# Side-chain swaps in a minibinder against a phage gp6-like head-tail connector protein

The starting design, a 90-residue minibinder, laid two helices against a largely helical face of its target, a phage gp6-like head-tail connector protein.

Target sequence: MVVTLKEAKQYLRVDSSDEDESIVQFMCTAECLILDVSRRSAEELEAYEDIVRTAELYAIAYLYEHREEANHRAMTETLKYLLFSVRKEAF

Starting design: SDYARSAKFMIEILERGIKLVKKNGEPTERMIWSIENLELFAEILARKLSKDVIERLIDVLKRVAEAVGNYPDLRDSAERAVKILEDRLN

Co-folded model of the target and the binder:
């Protein structure tokens, strides 16, 4: 995970600790989604740290604003575009 | 769970970081971020993770503290995370 809780809260403009547990949940979910979309290991993602940070912050913010929605197709489609150059393809 | 999967990836990052700090003499930025995140998350993770995963986190963090012993702020951060996680096991 390349984003800190402090960085995530700054991105979300959240000042209190009241939502820390939910934000950590979104951070964990975002990381899992990035690993699934990119098809990369943690080691392989080292070379793409800036792109991964952008994708993680986007996903955290999306989940924060849309936590009650049944599906997050728009988020997943955007992650695919953000991670296009990183994604491991089958040959 | 997403907590458990994320914790396992943090362990992988820290294990690679231990190898790199021993090789290069200084911690990688990714290792530093992972130590700081684990210290901040430790109480939340302690409530969400199984004892098995908590024990694995403690083990890798103790090895991190030894490997970054020349960097007291990082060593102390890792040791604080260990203490929080160990308190959960008791």

The binder's first helix ran from target Gln25 and Cys28 to the acidic pair Glu43 and Glu46. Its second helix covered the target's N-terminal residues and the patch around Glu21 and Val24. All structures were predicted, and every effect reflects a computed assessment of the interface rather than a measurement. Each design was compared with the parent sequence, the best one up to that point.

## Ser6Leu

Binder Ser6, in the first helix, lay against target Cys28 and hydrogen-bonded to Glu31. With leucine there, the modelled interface deteriorated sharply. No reliable pose emerged, but leucine lacks the hydroxyl and was probably too bulky for the site.

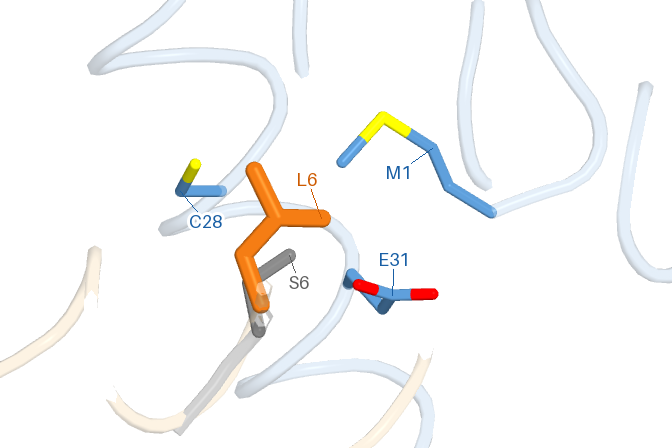
Ser6Leu laid onto the parent's pose, with the old side chain gray, the new one orange, and target Met1, Cys28 and Glu31 blue. Here and below, any dashes link polar atoms that lie close in one sampled model; some don't hold up in repeat predictions, and the text doesn't count them.

## Arg16Lys

Further along that helix, Arg16 formed salt bridges with target Glu43 and Glu46. The predicted effect of lysine was negative. The binder could not be placed with confidence, so the cause remained unclear, although conserving the charge was evidently no safeguard.

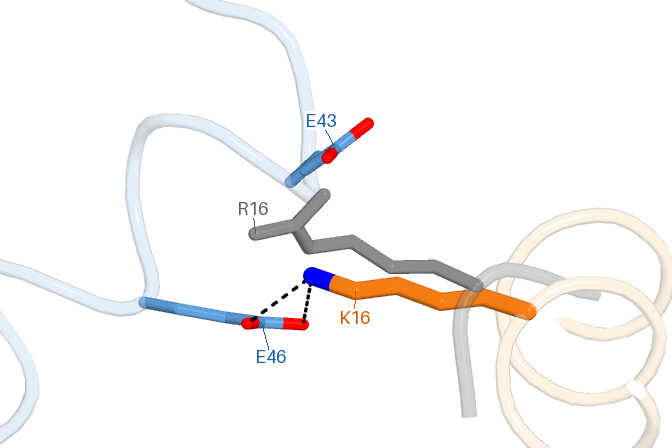
Arg16Lys beside target Glu43 and Glu46.

## Arg5Phe

Binder Arg5 rested on target Cys32 and paired with Asp36. Swapping it for phenylalanine made the modelled interface deteriorate. The pose became uncertain, plausibly because an aromatic ring cannot replace a salt bridge.

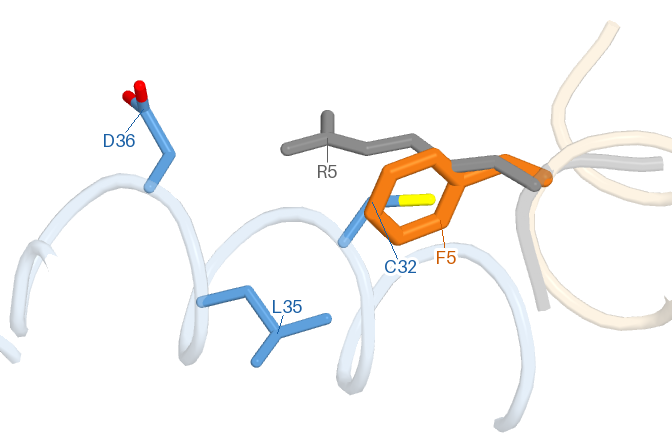
Arg5Phe with target Cys32, Leu35 and Asp36.

## Arg30Tyr

In the second helix, Arg30 hydrogen-bonded to the backbone of target Ala42 and touched Glu46. Tyrosine had a negative predicted effect and left no dependable pose. A rigid, neutral ring may be a poor substitute for a flexible cation near this acidic surface.

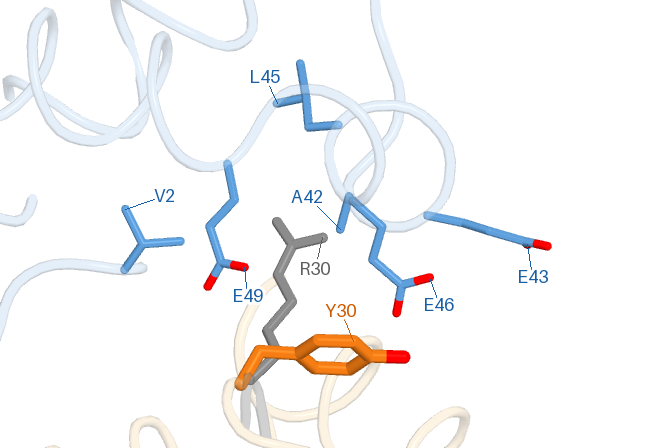
Arg30Tyr laid onto the parent's pose, near target Ala42, Glu43 and Glu46.

## Tyr3Leu

Binder Tyr3 lay across target Gln25 and Cys28. When leucine replaced it, the modelled interface deteriorated. New contacts could not be assigned, but a branched side chain may cover this helical surface less well than a flat ring.

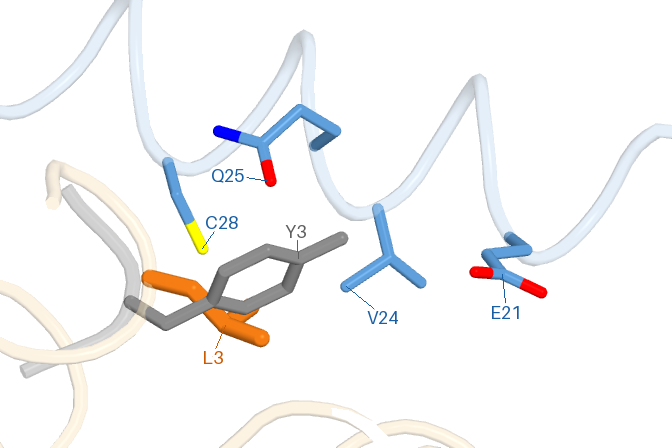
Tyr3Leu near target Gln25 and Cys28.

## Arg30Ile

Isoleucine replaced the binder arginine that reached target Ala42 and Glu46. The predicted effect was negative, and the binder's placement was unresolved. This short hydrocarbon side chain presumably lost both the reach and the hydrogen bonding of arginine.

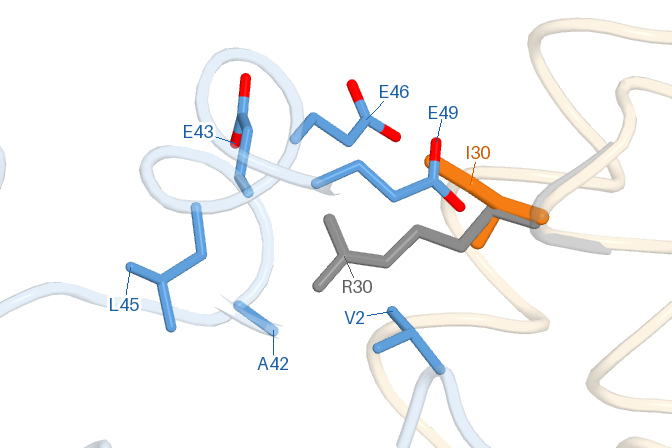
Arg30Ile laid onto the parent's pose, near target Ala42, Glu43 and Glu46.

## Arg30Lys

Another design put lysine in place of Arg30, opposite target Ala42 and Glu46. The modelled interface deteriorated, with no trustworthy pose. Taken together, the swaps here suggested that arginine's length and guanidinium group mattered beyond its charge.

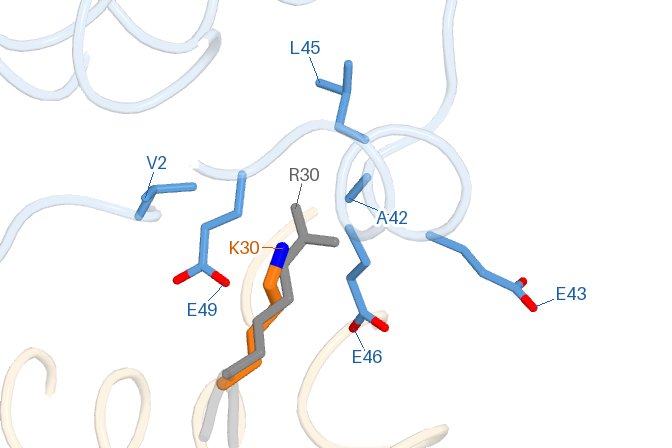
Arg30Lys with target Ala42, Glu43 and Glu46.

## Arg5Val

Binder Arg5, the partner of target Cys32 and Asp36, was changed to valine. The swap was negative in the prediction, and the docking was uncertain. Like phenylalanine, valine cannot pair with aspartate, which pointed to the salt bridge as the shared loss.

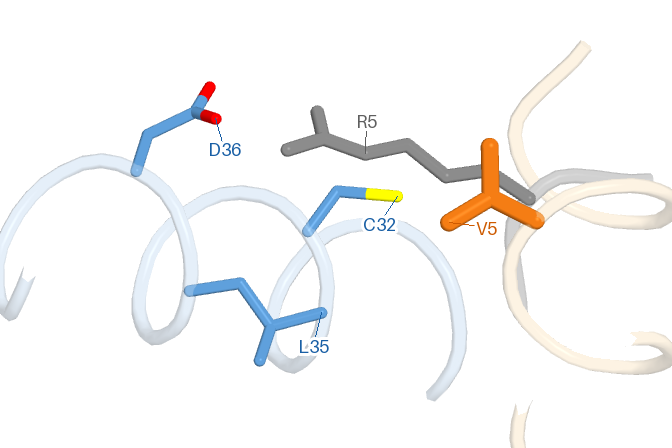
Arg5Val with target Cys32, Leu35 and Asp36.

## Tyr3Phe

Phenylalanine removed only the hydroxyl from binder Tyr3, which covered target Gln25 and Cys28. The modelled interface was essentially unchanged, and the starting design remained the parent sequence. The ring still met Gln25, though no longer Cys28, suggesting that the hydroxyl contributed little.

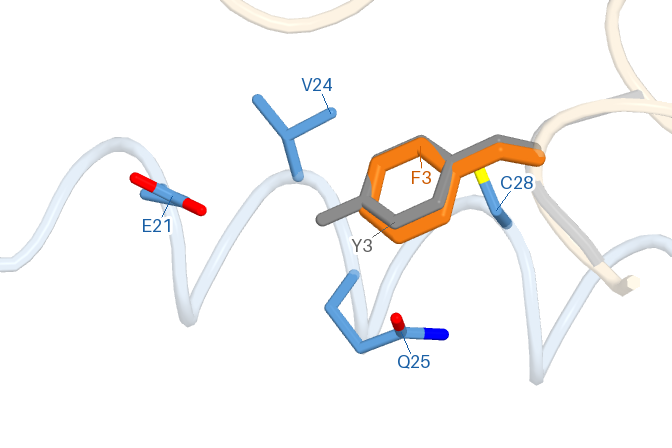
Tyr3Phe near target Gln25 and Cys28.

## Trp33Gln

Trp33, in the second helix, leaned on target Thr4. With glutamine in its place the modelled interface improved, and this design became the parent sequence. Gln33 only grazed target Val2, Thr4, Glu49 and Arg53, while binder Ser6 gained a hydrogen bond to the backbone of target Cys28. A smaller, polar residue may have suited this partly charged edge and let the binder settle.

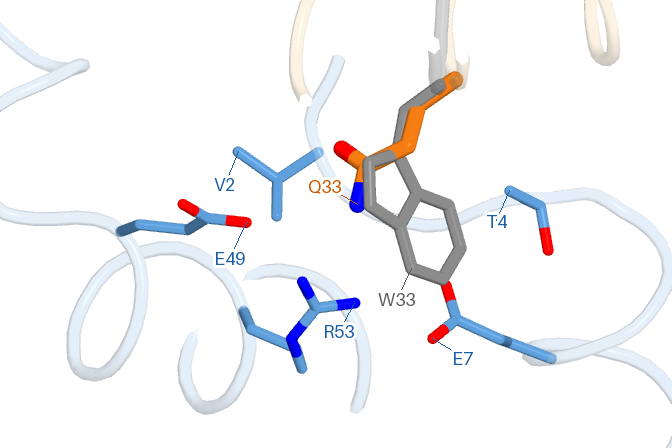
Trp33Gln among target Val2, Thr4, Glu49 and Arg53.

## Asp2Leu

Binder Asp2 contacted target Cys28, Thr29 and Cys32 and hydrogen-bonded to Thr29. For leucine, the predicted effect was negative. It kept the same neighbours but lost that bond, and binder Ser6 lost its bond to the target backbone. These losses apparently outweighed a new salt bridge from binder Arg30 to target Glu46.

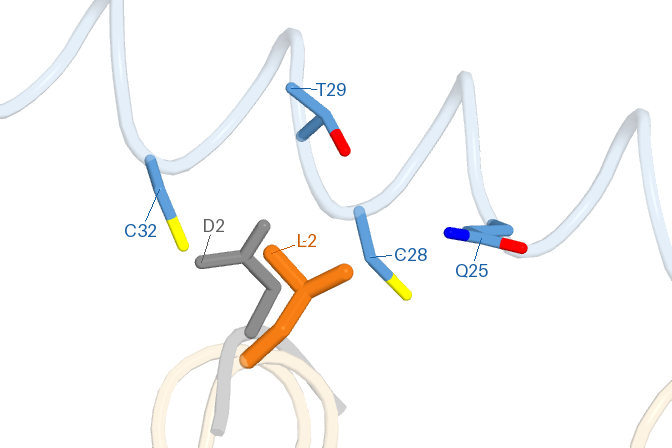
Asp2Leu with target Cys28, Thr29 and Cys32.

## Tyr3Phe on the Trp33Gln background

Binder Tyr3, still against target Gln25 and Cys28, was swapped for phenylalanine in the newer parent sequence. The predicted effect was neutral, so tyrosine stayed. Phenylalanine preserved both contacts, consistent with the ring being the useful part.

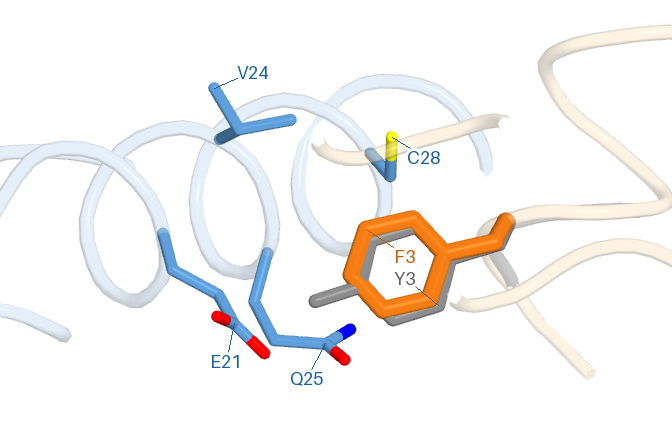
Tyr3Phe with target Glu21, Val24, Gln25 and Cys28.

## Phe41Ile

Phe41, in the second helix, occupied a hydrophobic patch formed by target Met1, Leu5, Val24 and Met27. The modelled interface improved greatly with isoleucine, and the swap was carried forward. Ile41 retained only Leu5 and Val24. Elsewhere, binder Glu12 reached target Ala42, and binder Asn37 lost its hydrogen bond to the backbone of target Val3. The contacts alone did not explain so large a gain; perhaps the ring had been too big for the binder to seat well.

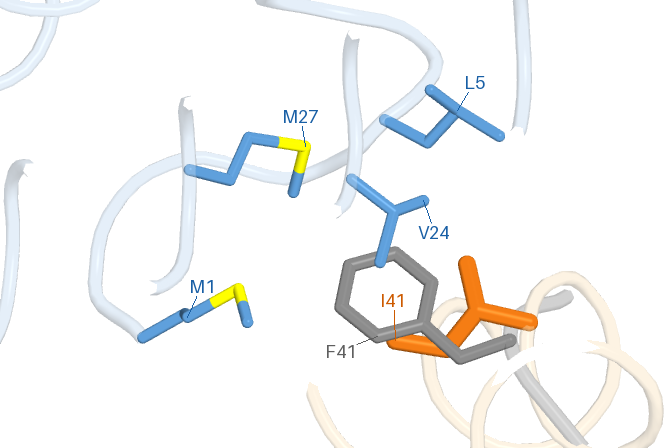
Phe41Ile among target Met1, Leu5, Val24 and Met27.

## Arg47Met

Near the end of the second helix, Arg47 formed a salt bridge with target Glu21. Methionine left the modelled interface about as it was and was not retained. It merely brushed Glu21, and binder Glu12 parted from target Ala42. Binder Lys48 also paired with Glu21, which may have made the arginine dispensable.

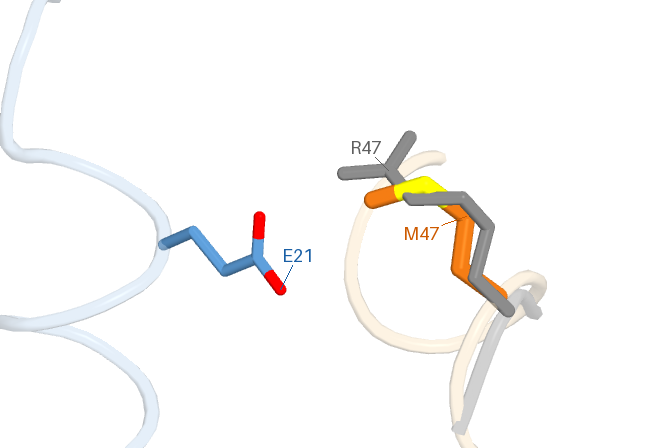
Arg47Met beside target Glu21.

## Phe9Ser

In the first helix, Phe9 now touched target Met1, Glu31, Leu35 and Ala42. Serine had a positive predicted effect and entered the parent sequence. It made only faint contact with Glu31, Leu35 and Ala42, but binder Ile13 came to rest on target Ala42 and Glu46 as binder Glu12 left Ala42. Removing the ring probably allowed the next helical turn to approach the target.

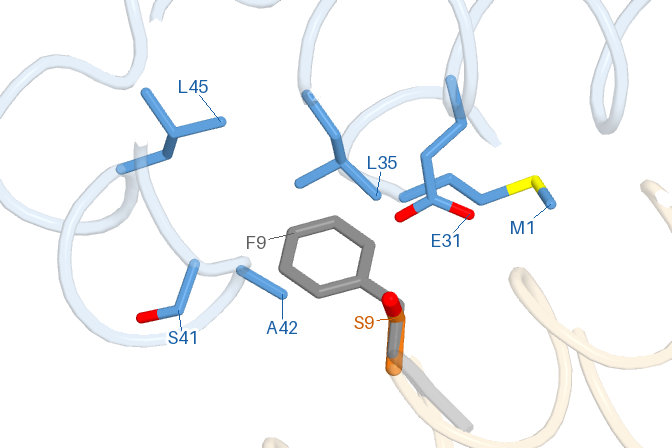
Phe9Ser with target Met1, Glu31, Leu35 and Ala42.

## Arg16Ser

Binder Arg16, still bridging target Glu43 and Glu46, was shortened to serine. The modelled interface held steady, and arginine was kept. Ser16 touched Glu43 and hydrogen-bonded to Glu46, while binder Ser6 gained a bond to the backbone of target Cys28. These bonds may have offset the lost salt bridges. Lysine had been tested in a different parent sequence, so the two swaps were not directly comparable.

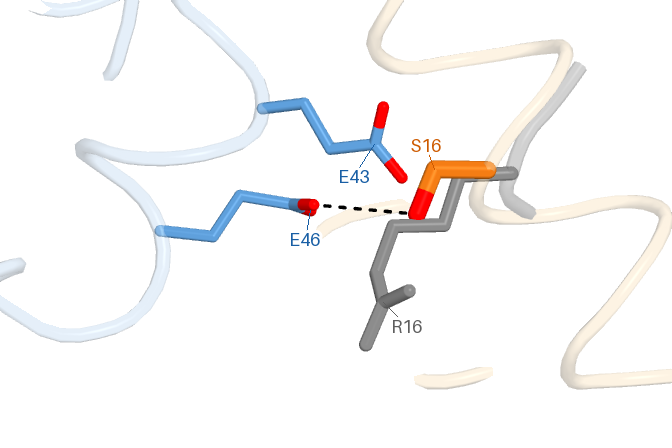
Arg16Ser beside target Glu43 and Glu46.

## Phe9Ser+Trp33Gln+Phe41Ile

The best design overall carried these three swaps. Its interface was confidently predicted and much improved over the start.

Final design: SDYARSAKSMIEILERGIKLVKKNGEPTERMIQSIENLELIAEILARKLSKDVIERLIDVLKRVAEAVGNYPDLRDSAERAVKILEDRLN

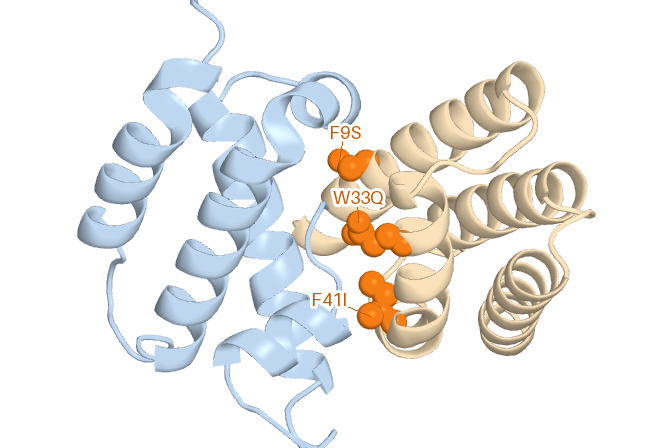
The final complex, with the target pale blue, the binder pale orange, and the side chains from Phe9Ser+Trp33Gln+Phe41Ile as orange spheres.

## What the target wants from a binder

On the binder's first helix, the predictions favored matched polar partners: Asp2 for target Thr29, Arg5 for Asp36 and a small Ser6 for Glu31. They also favored an aromatic ring at position 3 over target Gln25 and Cys28, and a small residue at position 9, with Ile13 meeting target Ala42 and Glu46. Position 16 accepted arginine or, in the final background, serine.

On the second helix, they favored compact, hydrophobic Ile41 against target Leu5 and Val24, and polar Gln33, which in the final model bonded to the backbone of target Val2. Arginine was preferred at position 30, although its backbone partner on the target had shifted from Ala42 to Met1 by the end. Binder Asn37, Ile44 and Lys48 also contacted the target but were never varied, and the charge at position 47 appeared optional.

The predictions disfavored hydrophobic replacements at binder positions 2, 5, 6 and 30, leucine at 3, lysine at 16 or 30, and the bulky aromatic residues at 9, 33 and 41.